# Nanobody substitutions against a Paraburkholderia DUF6966 protein

The target is a DUF6966 domain-containing protein from Paraburkholderia.

Target sequence: MPSEIDALAQMLDQAEALLRSYGQVRCAEWLTKDARLIRSLDGYGLEHLLSAYGGMGSLNDVVLQRSNGGAGVLLDVCDKGLFDKLRSEIYDLARGLRTGKSK

Starting nanobody, numbered sequentially: QVQLVESGGGSVQAGGSLRLSCAASGNISSFDFMGWFRQGPGKEREGVASIDPSSGTTYYTDSVKGRFTISQDNAKNTIYLQMNSLKPEDTAMYFCAGVKLLRLTSRSSPYKVYWGRGTQVTVSS

In silico complex, binder last:
């Protein structure tokens, strides 16, 4: 059965794939590292992930644009919404896991 | 397995209106997004509008903003596309779609798309 750790790591994989399809390689690599750390139950993974939400070049600054490397992206009207949803849910779950409020 | 059936297509003069419906055989809130897509003659399929069934948040491609409105009726497991001020450029086969996020096992797409059969919209000048 999926745990909250597994759910978070899965959402990170989904966000990573979406970012890569739009050529957002740096952000995608950030999430790849955090998913790996989180799957290994390394508490640094949560702190590193949450720091991605506040700095220059943060996840909050990412804009998915069709012309930036996402060849033939069919679902661009959905991709902005999916990424916004993933970004928000990742943040909430990571914050809850750090504070223990998600039990 | 959820099936999507579009209706409401047809022929209309430029400046006219049409309302498309997409009835799902199951619960539409099982999708992460639902939306309308279209494919014009000789063109690739493109997104038109989408809605998040849980929040009601909507997204539109630029060419339809202000003219098209996507909406939902959760009790009927149906989404709609109200199309106003139609132009010849809006002529296309219109498809309803449901989108689910997938668990990733490779570098494949992060989601699965469930397509309807499509309904034709033709706008004549």
């Amino acid at each position: 059965m999926p745990s909250e750790i597994d759910a978070l790591a899965q959402m990170l994989d989904q966000a990573e794939a979406l970012l890569r399809s739009y050529g957002q390689v740096r952000c995608a690599e950030w999430l790849t590292k955090d998913a790996r750390l989180i799957r290994s139950l390394d508490g640094y993974g949560l702190e590193h992930l949450l720091s991605a939400y506040g700095g220059m070049g943060s996840l909050n600054d990412v804009v998915l644009q069709r012309s930036n490397g996402g060849a033939g992206v069919l679902l661009d009207v959905c991709d902005k919404g999916l990424f916004d949803k993933l970004r928000s849910e990742i943040y909430d779950l990571a914050r809850g896991l750090r504070t223990g409020k998600s039990k | 397995q959820v099936q999507l059936v579009e209706s409401g297509g047809g022929s209309v003069q430029a400046g006219g209106s049409l309302r498309l419906s997409c009835a799902a055989s199951g619960n539409i809130s099982s999708f992460d997004f639902m939306g309308w897509f279209r494919q014009g003659p000789g063109k690739e399929r493109e997104g038109v509008a989408s809605i998040d069934p849980s929040s009601g948040t909507t997204y539109y491609t630029d060419s339809v903003k202000g003219r098209f409105t996507i909406s939902q009726d959760n009790a009927k497991n149906t989404i709609y596309l109200q199309m106003n001020s139609l132009k010849p450029e809006d002529t296309a086969m219109y498809f309803c779609a449901g989108v689910k996020l997938l668990r990733l096992t490779s570098r494949s797409s992060p989601y699965k798309v469930y397509w309807g059969r499509g309904t034709q919209v033709t706008v004549s000048s």

Every statement about binding here rests on computed structures and their interfaces, not on measurement.

## Round 1

With T105V and P110V in CDR3, the nanobody was predicted to bind more tightly. V105 only grazed target Q14, and V110 gave up the proline's contact with target L18. The pose shifted, bringing binder F33 and Y111 against target C78 while binder D32 lost its salt bridge to target K85. Any benefit may have come from that repositioning. The pair became the template.

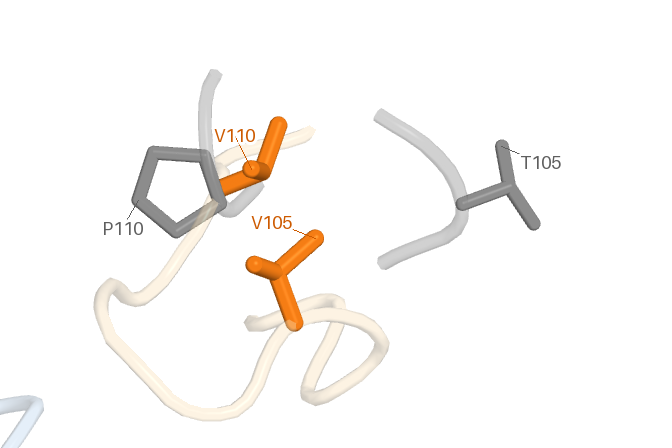
P110V and T105V, with the old binder superimposed on the new pose, old side chains gray, new ones orange and no target residue (blue in close-ups) near enough to draw. Dashes in these pictures mark polar contacts in a single prediction; a bond that most other predictions lack is treated as absent in the text.

## Round 2

D32Y in CDR1, Y59H in CDR2 and Y111F in CDR3 left predicted binding about the same. In a shifted pose, Y32 lay against target L82, K85, L86 and E89, and H59 preserved the hydrogen bond to target D84. F111, lacking a hydroxyl, exchanged hydrogen bonding to target D79 for largely nonpolar packing. Gains and losses may have cancelled, and the template stayed.

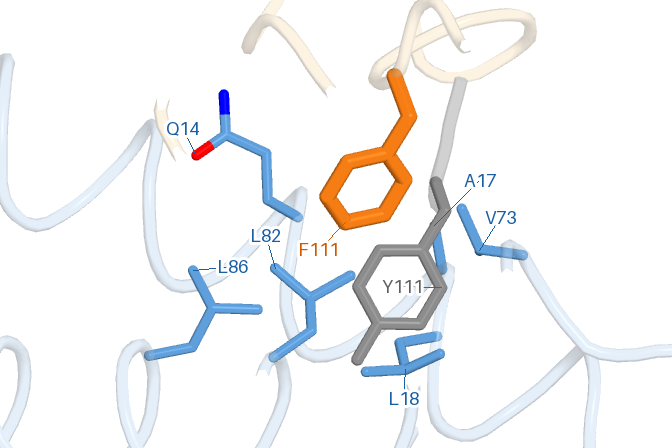
Y111F near target Q14, L18, V73, L82 and L86, with the old binder superimposed on the new pose.

## Round 3

The predicted effect of F33M in CDR1 was positive. Methionine kept the ring's contacts with target C78, G81 and L82 but left K85, which regained its salt bridge to binder D32. A slimmer, flexible side chain plausibly let the surfaces settle together. F33M was carried forward.

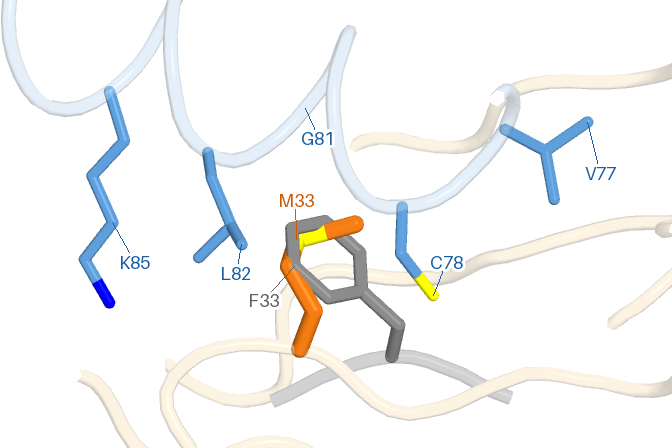
F33M beside target V77, C78, G81, L82 and K85.

## Round 4

S50D in CDR2 with Y111V had a strongly negative predicted effect. No reliable complex emerged. Serine had hydrogen-bonded to the backbone of target V77, and tyrosine had covered target L75, D79 and L82. Burying a charge or shortening the side chain could each have been costly. Neither was kept.

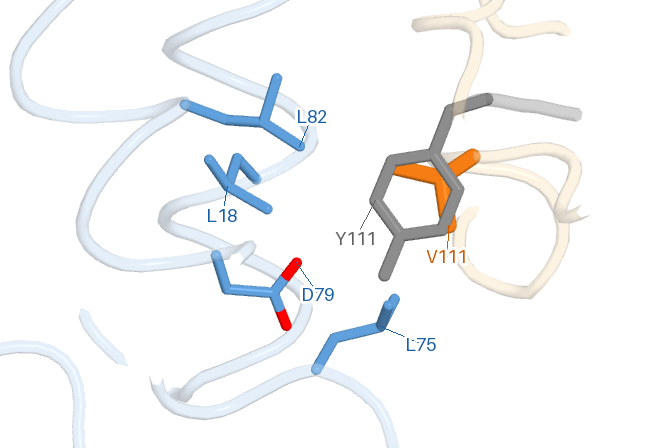
Y111V with target L18, L75, D79 and L82.

## Round 5

R103L in CDR3 made no appreciable difference to predicted binding. Arginine had rested on target Q10, whereas leucine only brushed Q10 and Q14, so that packing seemed dispensable. The template was unchanged.

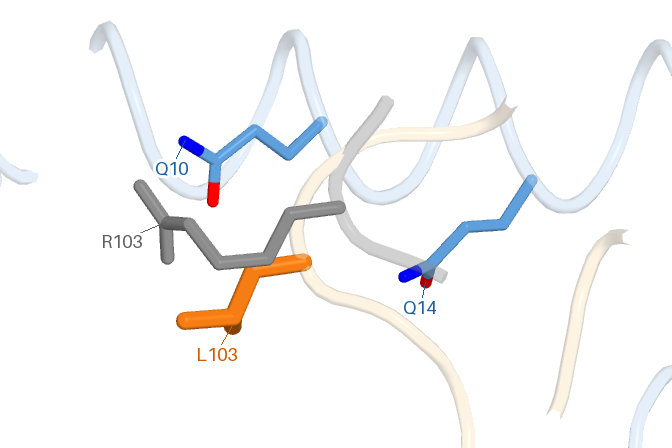
R103L near target Q10 and Q14.

## Round 6

For S54W in CDR2, the predicted effect was neutral. Serine had scarcely reached target K85, and tryptophan found no lasting partner, so its large ring apparently added no useful surface. It was not adopted.

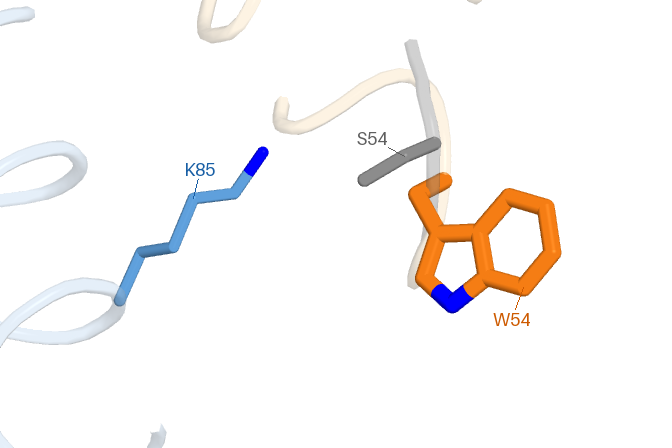
S54W near target K85.

## Round 7

A variant carrying S50R and CDR3's L102V was predicted to bind far more weakly. Its pose could not be modelled with confidence. Arginine may have been too long for the serine's place against target V77 and C78, though the backbone hydrogen bond from binder L102 to target Q14 was also at stake. Both were dropped.

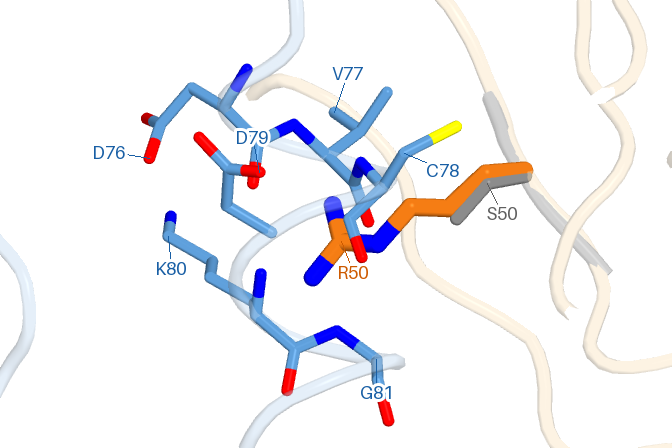
S50R beside target D76 through G81, with the variant superimposed on the earlier pose.

## Round 8

R103P and L104Q in CDR3 together had a positive predicted effect. P103 barely reached target Q10 and Q14, and position 104 had no stable contact before or after, so the contacts did not explain the gain. Proline might have stiffened the loop, but neither substitution was tested alone. Both entered the template.

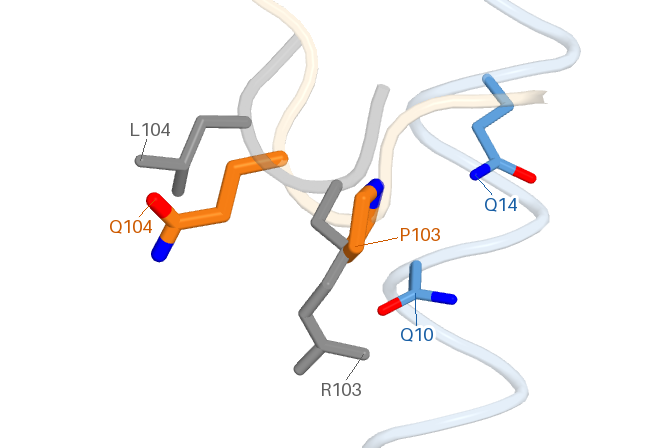
R103P and L104Q near target Q10 and Q14.

## Round 9

Combining S50A and D52L in CDR2 with Y111F gave much weaker predicted binding. Each removed a polar interaction with the target: A50 lost the hydrogen bond to V77's backbone, L52 the salt bridge to K85, and F111 the hydrogen bond to D79. Y111F had been tolerated in round 2, which cast more suspicion on the CDR2 pair. The template stayed.

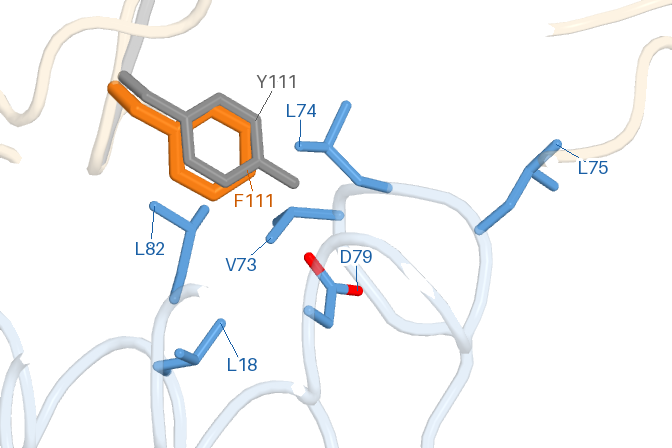
Y111F among target L18, V73, L74, L75, D79 and L82.

## Round 10

Y111L alone was predicted to bind about as tightly as the template. Leucine still packed against target L75 and L82 without hydrogen-bonding to D79. Nonpolar coverage thus seemed sufficient, although new backbone hydrogen bonds from binder R45 and G47 may have compensated. Tyrosine was retained.

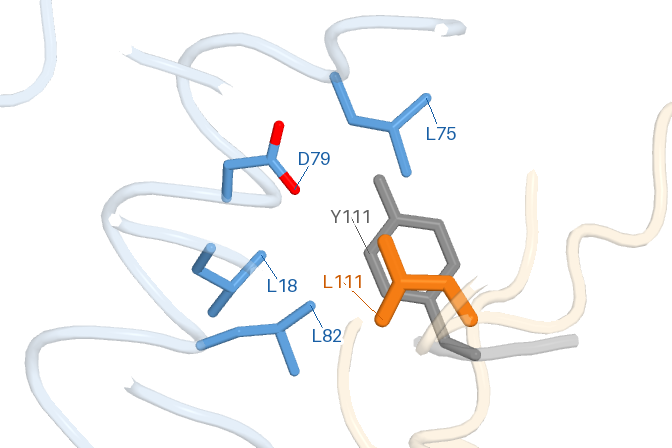
Y111L with target L18, L75, D79 and L82.

## Round 11

The predicted effect of D52S with CDR3's L101K was strongly negative. No dependable pose was found. D52 had paired with target K85, while L101 had nestled against target Q14, L82 and L86. Placing a charge among those leucines was a plausible cause, but could not be separated from losing the aspartate. Both were discarded.

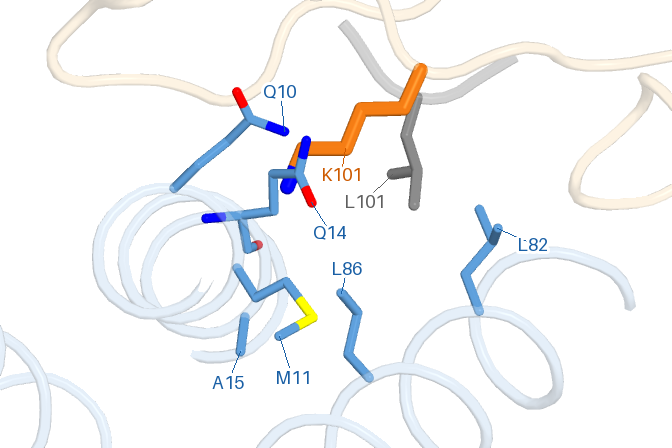
L101K near target M11, Q14, L82 and L86, with the variant superimposed on the earlier pose.

## Round 12

With V99I and L102V in CDR3, the binder was predicted to bind more weakly. I99 touched target C78 as valine had, but V102 lost the backbone hydrogen bond to target Q14. Binder Q104 replaced V105 against target D13 and Q14, suggesting that branching close to the backbone had reshaped the loop. Neither was kept.

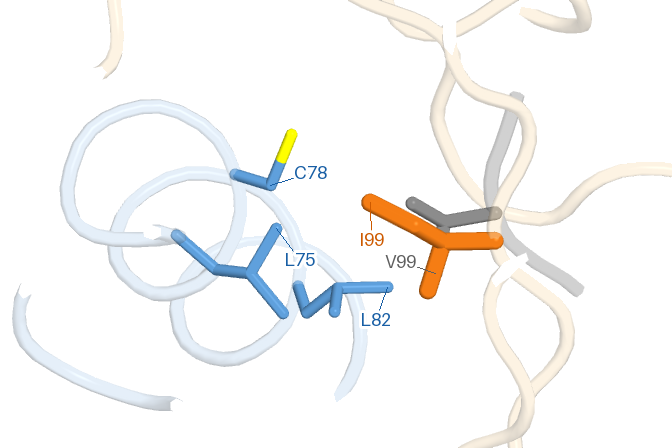
V99I beside target L75, C78 and L82.

## Round 13

M33N, S54D and V99L together were predicted to tighten binding. N33 stayed against target C78 and L82, and L99 against C78. D54 formed a salt bridge with target K85 as binder D52 relinquished its own, and binder Y59 extended its packing to target V77 and D84. The relocated charge pair may have helped, though no substitution could be credited individually. This became the template.

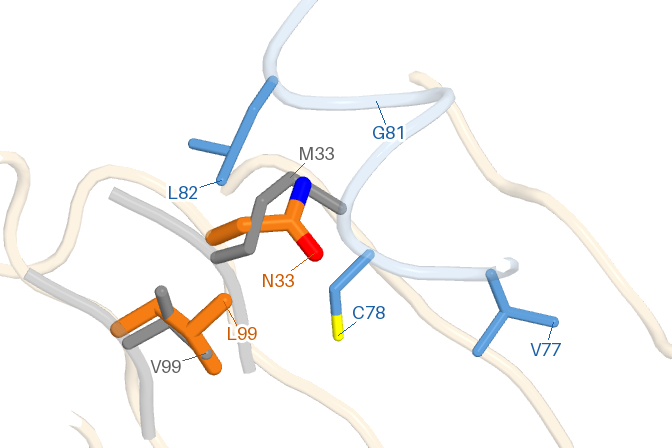
M33N and V99L with target V77, C78, G81 and L82.

## Round 14

N33P plus Y59F was predicted to bind far more weakly. The complex had no trustworthy pose. Phenylalanine lacked the hydroxyl that had bonded to target D84, and proline may have distorted CDR1 beside target C78 and L82. The template stayed.

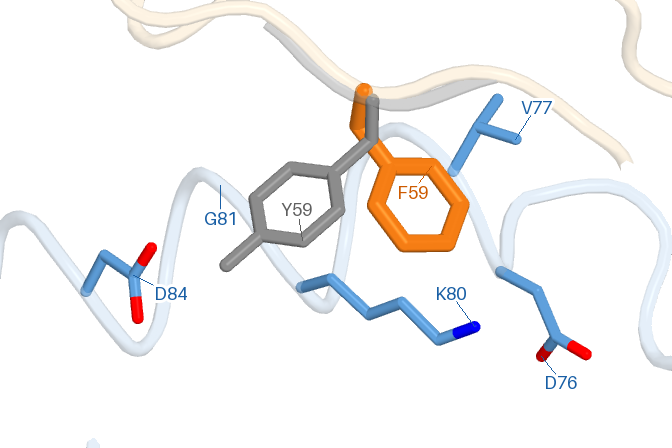
Y59F near target V77, K80, G81 and D84, with the variant superimposed on the earlier pose.

## Round 15

Y59G and L99H had a large negative predicted effect. Glycine abandoned the tyrosine's contacts with target V77, K80, G81 and D84. H99 reached target L82 as well as C78, but put a polar ring against nonpolar surface. Binder framework residues F37 and R45 also left target L74. The variant was set aside.

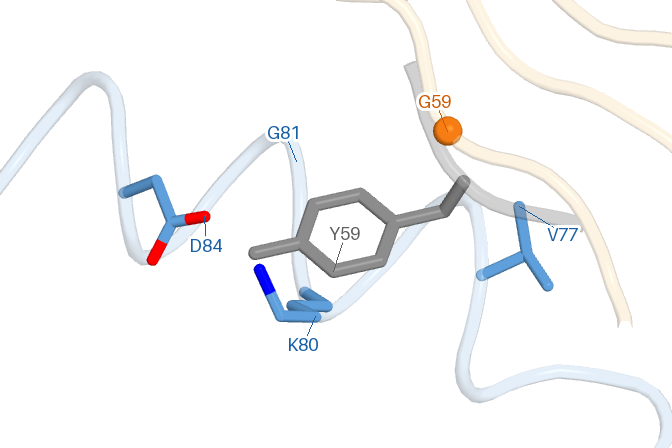
Y59G with target V77, K80, G81 and D84.

## Round 16

Predicted binding fell sharply with Y59E and L102Y. The nanobody docked differently, with E59 against target A71, G72 and L75, and Y102 without a stable partner. Glutamate might have been repelled by target D84 at the original site, though the lost bond to target Q14 could also have mattered. Neither was adopted.

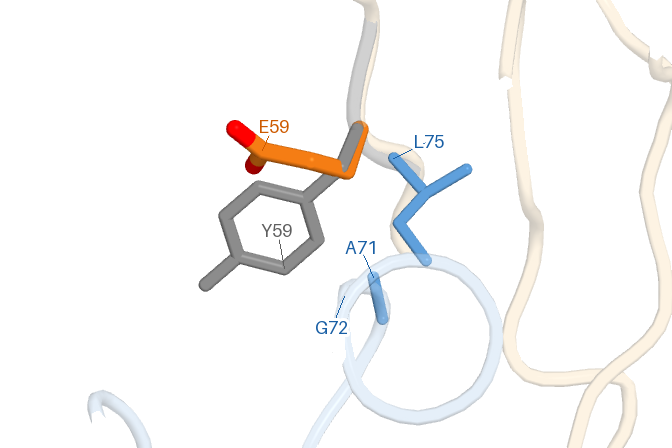
Y59E near target A71, G72 and L75, with the old binder superimposed on the new pose.

## Round 17

The D32N and S50D variant was predicted to bind much more weakly. In a different pose, N32 no longer met target K85, and D50 hydrogen-bonded to the target backbone from G72 to L75. As in round 4, aspartate may have been unable to occupy the serine's site. The template was retained.

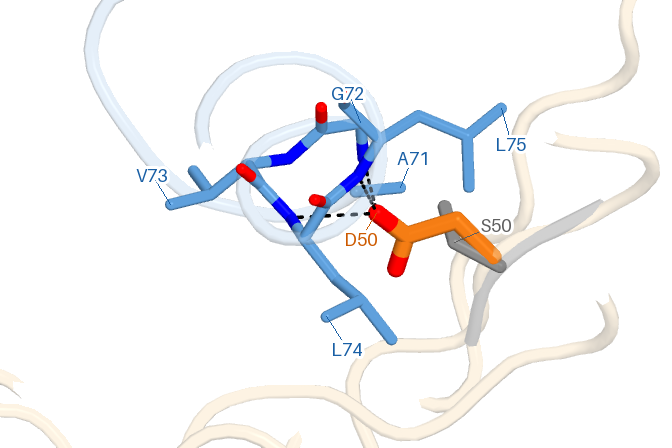
S50D beside target A71 through L75, with the old binder superimposed on the new pose.

## What the predictions favor

The best design came from round 13, with a confidently modelled interface and far tighter predicted binding than the start. It carried F33N, S54D, V99L, R103P, L104Q, T105V and P110V.

Final sequence: QVQLVESGGGSVQAGGSLRLSCAASGNISSFDNMGWFRQGPGKEREGVASIDPDSGTTYYTDSVKGRFTISQDNAKNTIYLQMNSLKPEDTAMYFCAGLKLLPQVSRSSVYKVYWGRGTQVTVSS

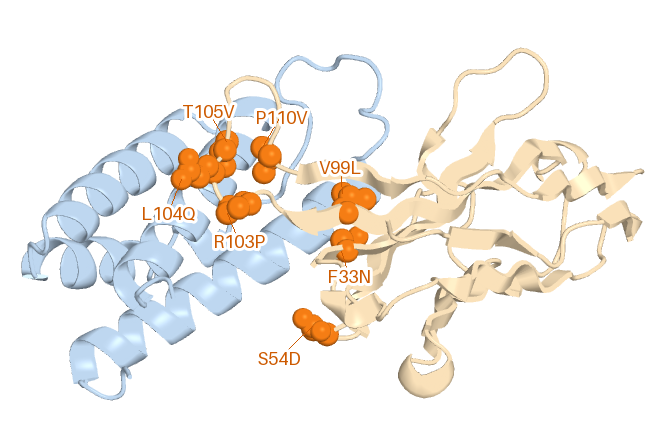
The final complex, with the target pale blue, the binder pale orange and side chains differing from the start as orange spheres.

The predictions favored nonpolar coverage of target L74, L75, C78, L82 and L86, supplied by binder F37, L99, L101, Y111 and W115. Leucine served about as well as tyrosine at binder position 111, while position 33 did better with methionine than phenylalanine and also accepted asparagine.

Around that patch, they favored a small hydroxyl at binder position 50 for the backbone of target V77, a hydrogen-bonding ring at 59 for target D84, and an aspartate within reach of target K85. Binder L102 held target Q14 through its backbone, with V105 and V110 packing alongside.

Every variant that replaced binder S50 or L102, or gave position 59 something other than tyrosine or histidine, was predicted to bind more weakly. So were those with lysine at 101, histidine at 99 or proline at 33. These are the changes to avoid, with the caveat that each came with other substitutions. Extra bulk at binder position 54 offered no predicted benefit.